Engineer: The target is a Streptomyces anti-sigma factor antagonist, possibly one domain of it: MDAPGVPAEHALLILEAPFTDPPAHVLTVRGVIGIEDEEELTGAFARATASGDPVIIDLAALSHDDELLLGLLLTAQRACRLILVGPLPPLFVQRLDRTCTHDLFSVQPSLTRALADLTS

The starting binder is an antibody Fv with heavy and light chains: VH: QVQLVQSGAEVKKPGASVKVSCKASGYTFTDGVINWMRQAPGQGLEWMGWINTKSGRTTYADKFQGRVTFTLDTSISTAYMELSRLRSDDTAVYYCARLRFREDDGESGTAIWGQGTLVTVSS VL: DVVMTQSPLSLPVTLGQPASISCRSSQSFQSPLVALFLHWYLQKPGQSPQLLIYLLSDRASGVPDRFSGSGSGTDFTLKISRVEAEDVGVYYCMQPFYTSPTFGQGTKLEIK

Here is the predicted structure of the unmutated complex.
Amino acid sequence: MDAPGVPAEHALLILEAPFTDPPAHVLTVRGVIGIEDEEELTGAFARATASGDPVIIDLAALSHDDELLLGLLLTAQRACRLILVGPLPPLFVQRLDRTCTHDLFSVQPSLTRALADLTS
Amino acid sequence: QVQLVQSGAEVKKPGASVKVSCKASGYTFTDGVINWMRQAPGQGLEWMGWINTKSGRTTYADKFQGRVTFTLDTSISTAYMELSRLRSDDTAVYYCARLRFREDDGESGTAIWGQGTLVTVSS
Amino acid sequence: DVVMTQSPLSLPVTLGQPASISCRSSQSFQSPLVALFLHWYLQKPGQSPQLLIYLLSDRASGVPDRFSGSGSGTDFTLKISRVEAEDVGVYYCMQPFYTSPTFGQGTKLEIK
């Protein structure tokens, strides 16, 4: 029996935080993305990109991606200014190398640095 | 101009090795990956693997694992592909290629292929 | 490995007429988002391949707007709205997403 209140280590967690100065939408994705998470993750990305303001995707606490993430990031990159916060998961980095898409994304080491990049 | 210039054609006997060079100019060499492909006469394109020009990390297609090695000399912006224990069915044009989806001006993607290097393996 | 199957393999076309080339993958992409990872190359006679379409539908630099790409699931299409003489060559689809990138076997476009 699992203890009450202890989340499964594989659970996907998405946190959404709008900013007004500078205008931005921050989406934090942590845990593990599985195929069953497509609807939730797609919805979060749609909300984050809806205004056209810059979007920051914080991936520093993502343990394992799935094939969904790169497609969502490509769609977001086409819709608005996009900044990623790393370090990126190792398997995701391999996917970027394999698809030759690493040059499509700006990666910052922290949310603070990503926000500063927007105001420079 | 952004370009990849490959070494000249080679004629080899079975069992030998060949090393093809791919020299980059017009861009920052360490900003991505170099893919290697080949095309046998009258056939389609076949992927052999890639090398990340910043980290040196490589991936080889299973068919070539153990026979192919990719290396770099970043001081002269050059990638190398060496294929050993050549067989007659290794006769092909070998290509290096760099794919970039975002130009420096942020517009359209490009793919830069070398001109190809014919390697003929005959007994 | 994911097998990419093109049809037709030979495509004779009258100048000024439309052309359509199919590419089918042996594995179903689990999501429309993954289907974005489909490229088209053209190899003109005696030349290295050149990129035409990347990420399903984006035209590469310098590619005329008469070329378009589309598709989903396992089925992908390259369309040329009006074929010109410079379009002669062998067209390849390619998927870079799964473990080993793979090319279709090619479609040779010729002018009748």

Where do they meet?

Analyst: Every structure and effect here is a prediction, with no binding measurement behind it. Numbering is sequential along each chain. The site is mostly helical. The light chain covers the target from Glu67 to Arg78 and reaches Arg95, Arg98 and Thr99, while the heavy chain meets the stretch from Asp97 to Leu104. Each step is compared with the reference, the best design so far.

Engineer: The first swap is light L33I, in CDR-L1, where leucine rests on target Gly71 and Leu72. What happens?

Analyst: The modelled interaction gets weaker, so leucine stays. No reliable pose emerges, but isoleucine branches nearer the backbone and may fit less easily against this helix.

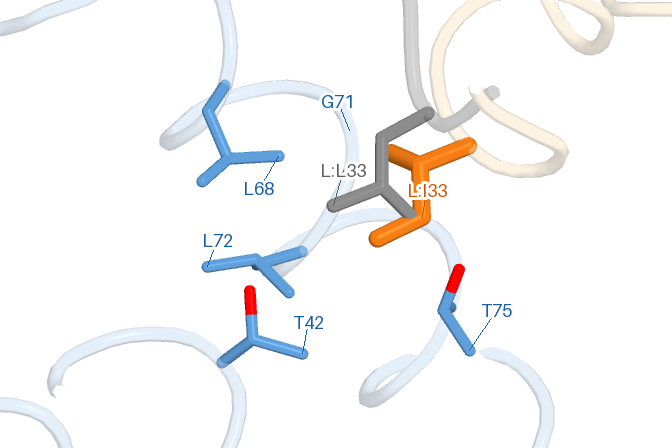
Light L33I beside target Thr42, Leu68, Gly71, Leu72 and Thr75, with the old side chain gray, the new one orange and target residues blue. These views use one predicted model apiece and draw its polar contacts as dashes; the text counts only contacts that most of the models share.

Engineer: What about light L33Y, replacing that same leucine?

Analyst: The modelled interaction gets much stronger, and this becomes the reference. Tyrosine keeps target Gly71 and Leu72 and also reaches Thr42 and Thr75. Glycine leaves room on a helix surface, and a long, flat side chain probably covers that space better than leucine or isoleucine.

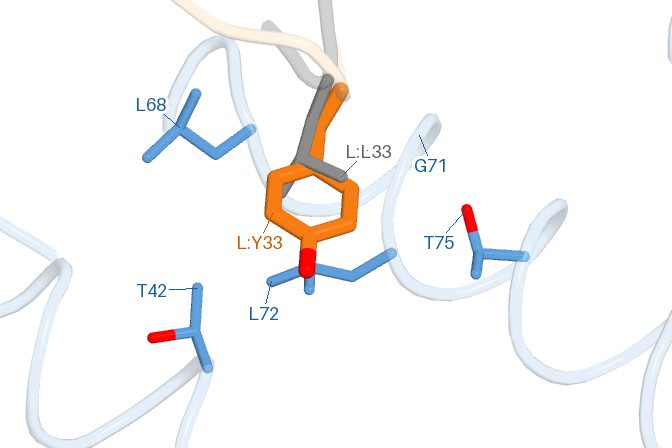
Light L33Y with target Thr42, Leu68, Gly71, Leu72 and Thr75.

Engineer: Heavy G32R changes a CDR-H1 glycine that has no consistent contact with the target. How does it fare?

Analyst: It makes the modelled interaction much weaker and is dropped. There is no dependable pose to show why.

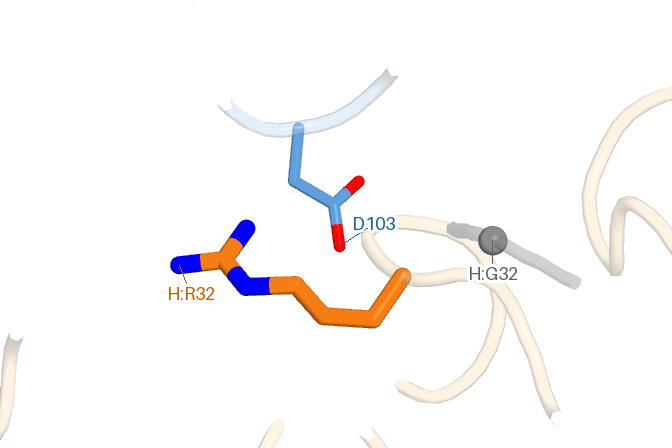
Heavy G32R with target Asp103.

Engineer: Light Thr99, in CDR-L3, only grazes target Arg98. What does T99D do?

Analyst: The modelled interaction is essentially unchanged, and the reference keeps threonine. Aspartate also just grazes target Arg98, forming no salt bridge despite the opposite charge. Elsewhere, heavy Val33 gains contact with target Cys100 and light Tyr98 hydrogen-bonds to target Glu67, with no clear net benefit.

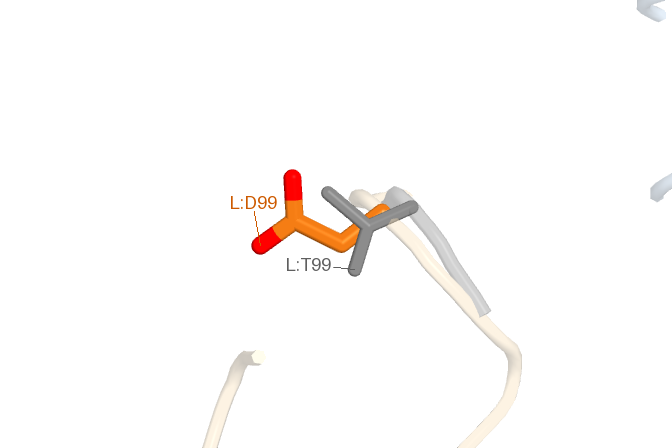
Light T99D, with no target residue near enough to draw.

Engineer: The next step combines heavy L99I and R100K in CDR-H3 with light P96K in CDR-L3. Heavy Leu99 lies against target Cys100, heavy Arg100 forms a salt bridge with target Asp103, and light Pro96 brushes target Arg98 and Thr99.

Analyst: Together they leave the modelled interaction far weaker, and none is kept. The pose is uncertain. Disturbed packing, an altered salt bridge or a new positive charge near target Arg98 could each contribute, but their effects cannot be separated.

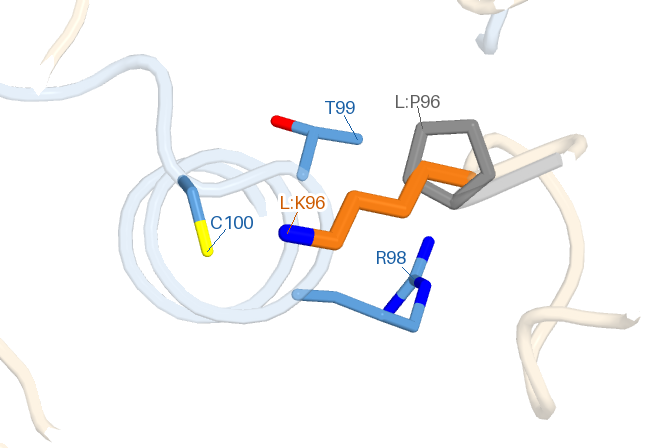
Light P96K with target Arg98, Thr99 and Cys100.

Engineer: And light S31I, where the CDR-L1 serine makes slight contact with target Leu68?

Analyst: A much weaker modelled interaction results, so serine stays. No trustworthy pose is available. The loop may need a small or polar residue here, even with a target leucine nearby.

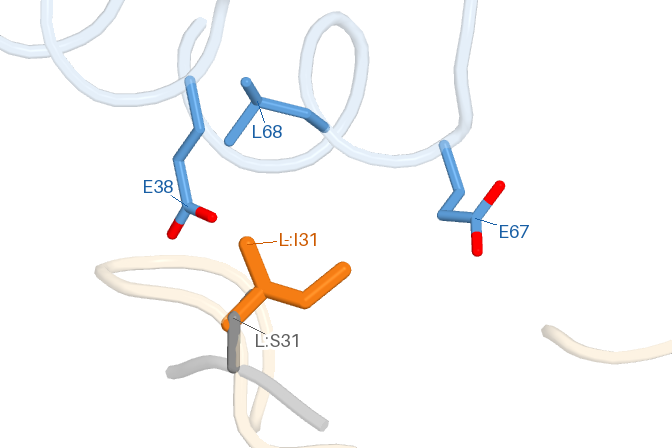
Light S31I with target Glu38, Glu67 and Leu68.

Engineer: Light Y33S replaces the tyrosine lying across target Thr42, Gly71, Leu72 and Thr75. What follows?

Analyst: The modelled interaction weakens sharply, and tyrosine is retained. The new contacts cannot be placed, but serine is presumably too short to span that patch.

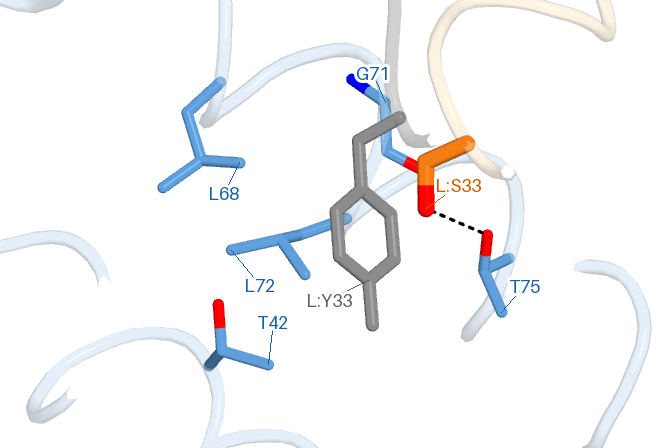
Light Y33S with target Thr42, Leu68, Gly71, Leu72 and Thr75.

Engineer: And light Y33K, over the same patch?

Analyst: Again the modelled interaction gets much weaker, leaving the reference unchanged. Without a reliable pose, the likely lesson is that length is insufficient: lysine is flexible and charged, and lacks a broad ring face.

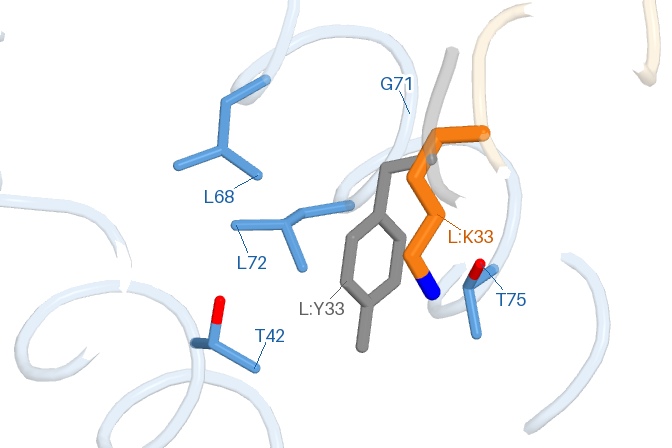
Light Y33K with target Thr42, Leu68, Gly71, Leu72 and Thr75.

Engineer: Now take heavy G32R, R57V and R102K together. Heavy Gly32 has no stable target partner, heavy Arg57 in CDR-H2 forms a salt bridge with target Asp97, and heavy Arg102 in CDR-H3 skims target Asp103 and Leu104.

Analyst: The modelled interaction gets stronger, and all three enter the reference. Heavy Arg32 lies against target Asp103 and forms a salt bridge with it. Heavy Val57 has no lasting target contact, and heavy Lys102 just brushes target Leu104. The new bridge may help, but G32R alone is strongly unfavorable, so its effect seems to depend on the accompanying swaps. Perhaps removing heavy Arg57 offsets the added positive charge. No single swap can take the credit.

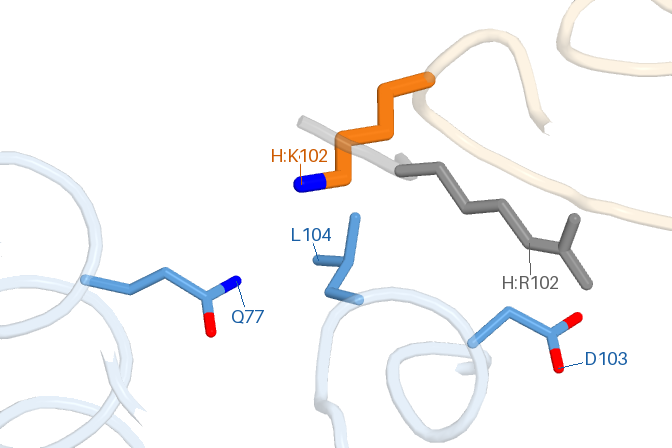
Heavy R102K with target Gln77, Asp103 and Leu104.

Engineer: What about heavy N52L with light Y33F and T99A? Heavy Asn52, in CDR-H2, hydrogen-bonds to target Asp97. Light Tyr33 covers the patch around target Gly71, and light Thr99 grazes target Arg98.

Analyst: This set makes the modelled interaction far weaker and is discarded. No clear pose emerges. Leucine cannot make asparagine's side-chain hydrogen bond, and the light swaps each remove a hydroxyl. Any of these losses could matter, so the step doesn't establish that light 33 needs its hydroxyl.

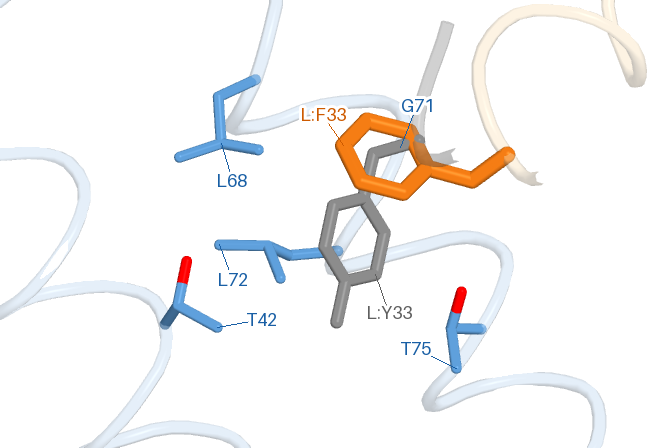
Light Y33F with target Thr42, Leu68, Gly71, Leu72 and Thr75.

Engineer: Heavy W50M replaces a CDR-H2 tryptophan that sits against target Asp97 and Arg98. What is the result?

Analyst: The modelled interaction strengthens, and methionine joins the reference. It touches the same target residues, so the contacts alone don't explain the gain. A slimmer, flexible side chain may settle against them more comfortably.

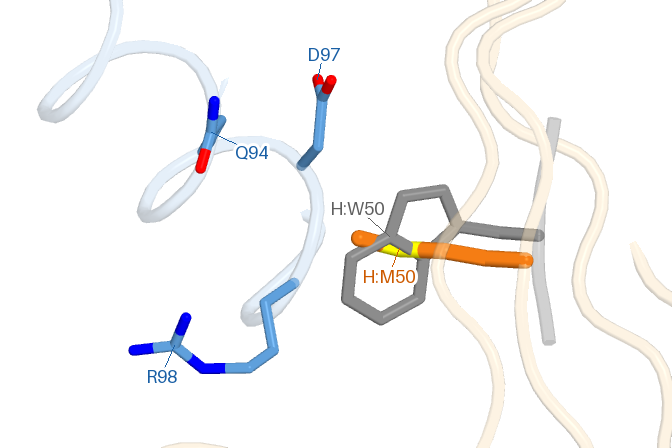
Heavy W50M with target Gln94, Asp97 and Arg98.

Engineer: Next come light Y33L, L55F and T99R. Light Tyr33 spans its usual patch, and light Thr99 skims target Arg98. Light Leu55, in CDR-L2, contacts target Leu74 and has a backbone hydrogen bond with target Arg78.

Analyst: The modelled interaction comes out weaker, so the reference stands. Light Leu33 keeps only target Gly71 and Leu72. Light Phe55 touches target Leu74, Arg78, Thr101 and Leu104 but lacks the hydrogen bond, while light Arg99 gains a backbone hydrogen bond with target Arg98. Light Pro96 and Phe97 gain packing against target Thr99 and Arg95, respectively.

Meanwhile, heavy Arg100 loses its packing against target Asp103, and heavy Phe101 loses target Thr101 and Leu104. Light Phe55 may be competing for that surface, though giving up the tyrosine could itself explain the decline.

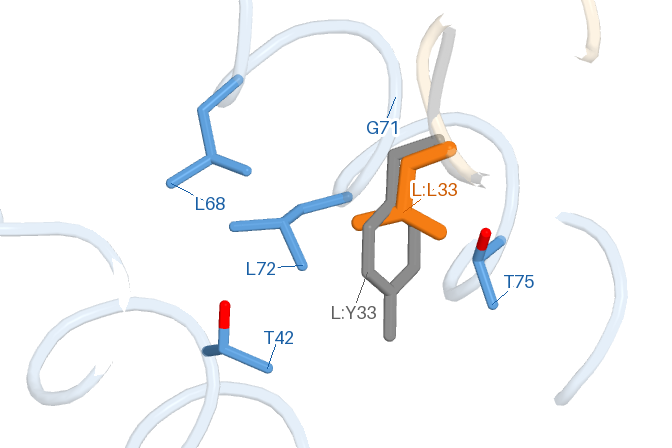
Light Y33L with target Thr42, Leu68, Gly71, Leu72 and Thr75.

Engineer: Light Y54I changes a framework tyrosine in faint contact with target Arg78. How does that go?

Analyst: The modelled interaction gets much weaker, and tyrosine stays. Isoleucine has no consistent target contact. Packing is lost between light Leu36 and target Gly71, and between heavy Arg100 and target Asp103. Light Phe97 gains target Arg95, and light Tyr98 gains a backbone hydrogen bond with target Arg98. These scattered shifts suggest that the tyrosine helps position the binding loops.

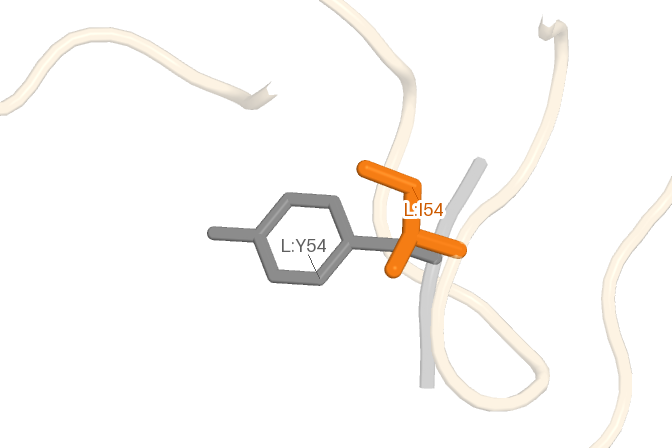
Light Y54I, with no target residue near enough to draw.

Engineer: Heavy Phe101, in CDR-H3, nestles against target Cys100, Thr101 and Leu104. What does F101Y do?

Analyst: It weakens the modelled interaction and is not kept. Tyrosine loses those contacts and only brushes target Asp103. Heavy Arg100 and Lys102 lose packing against target Asp103 and Leu104, respectively, and light Leu55 loses its hydrogen bond with target Arg78. New contacts from light Pro96, Phe97 and Tyr98 don't compensate. The hydroxyl probably fits poorly in this largely nonpolar spot.

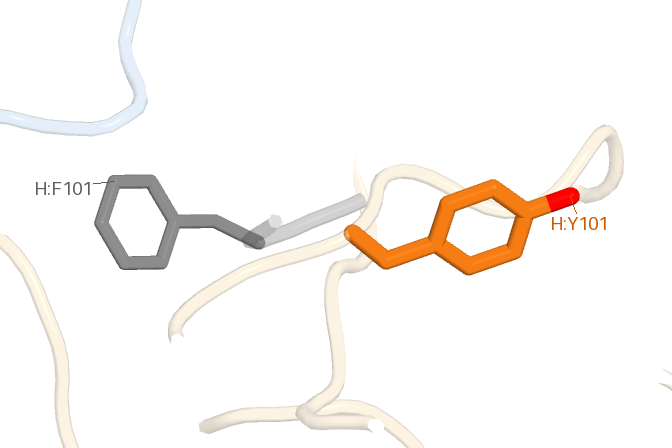
Heavy F101Y, with the old binder laid onto the new pose and no target residue near enough to draw.

Engineer: Which design is best overall?

Analyst: The one carrying light L33Y and heavy G32R, W50M, R57V and R102K. Its modelled interaction is much stronger than the starting design's, and its interface is confidently predicted: VH: QVQLVQSGAEVKKPGASVKVSCKASGYTFTDRVINWMRQAPGQGLEWMGMINTKSGVTTYADKFQGRVTFTLDTSISTAYMELSRLRSDDTAVYYCARLRFKEDDGESGTAIWGQGTLVTVSS VL: DVVMTQSPLSLPVTLGQPASISCRSSQSFQSPYVALFLHWYLQKPGQSPQLLIYLLSDRASGVPDRFSGSGSGTDFTLKISRVEAEDVGVYYCMQPFYTSPTFGQGTKLEIK

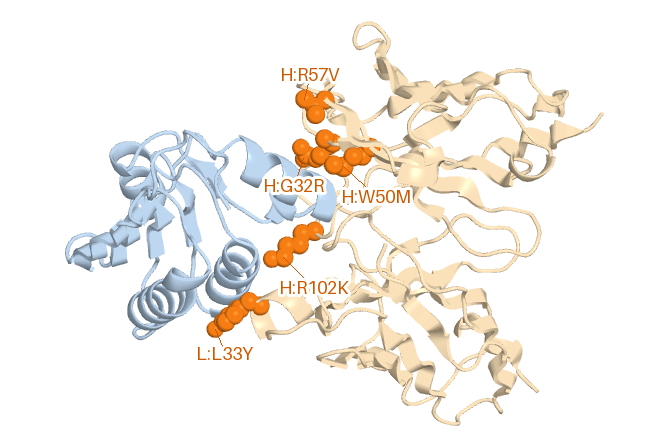
The final complex, with the target pale blue, the binder pale orange and side chains that differ from the start as orange spheres.

Engineer: What does this target want from a binder?

Analyst: On the light chain, the predictions favor tyrosine at 33, spanning target Thr42, Gly71, Leu72 and Thr75. Nonpolar light Leu36, Phe37 and Leu55 gather around target Leu74, light Asp58 pairs with target Arg78, and light Phe97 meets target Glu67 and Arg98.

On the heavy chain, they favor methionine over tryptophan at 50, with Asn52 hydrogen-bonding to target Asp97. Nonpolar heavy Leu99 and Phe101 cover target Cys100, and heavy Arg100 pairs with target Asp103. Heavy Arg32, Val57 and Lys102 are supported only as a set, and the Arg32 bridge is not among the final design's main contacts.

The predictions argue against isoleucine, serine or lysine at light 33, tyrosine at heavy 101, and heavy G32R alone. They also favor keeping light Ser31 and Tyr54, where isoleucine is costly even though the original residues hardly contact the target.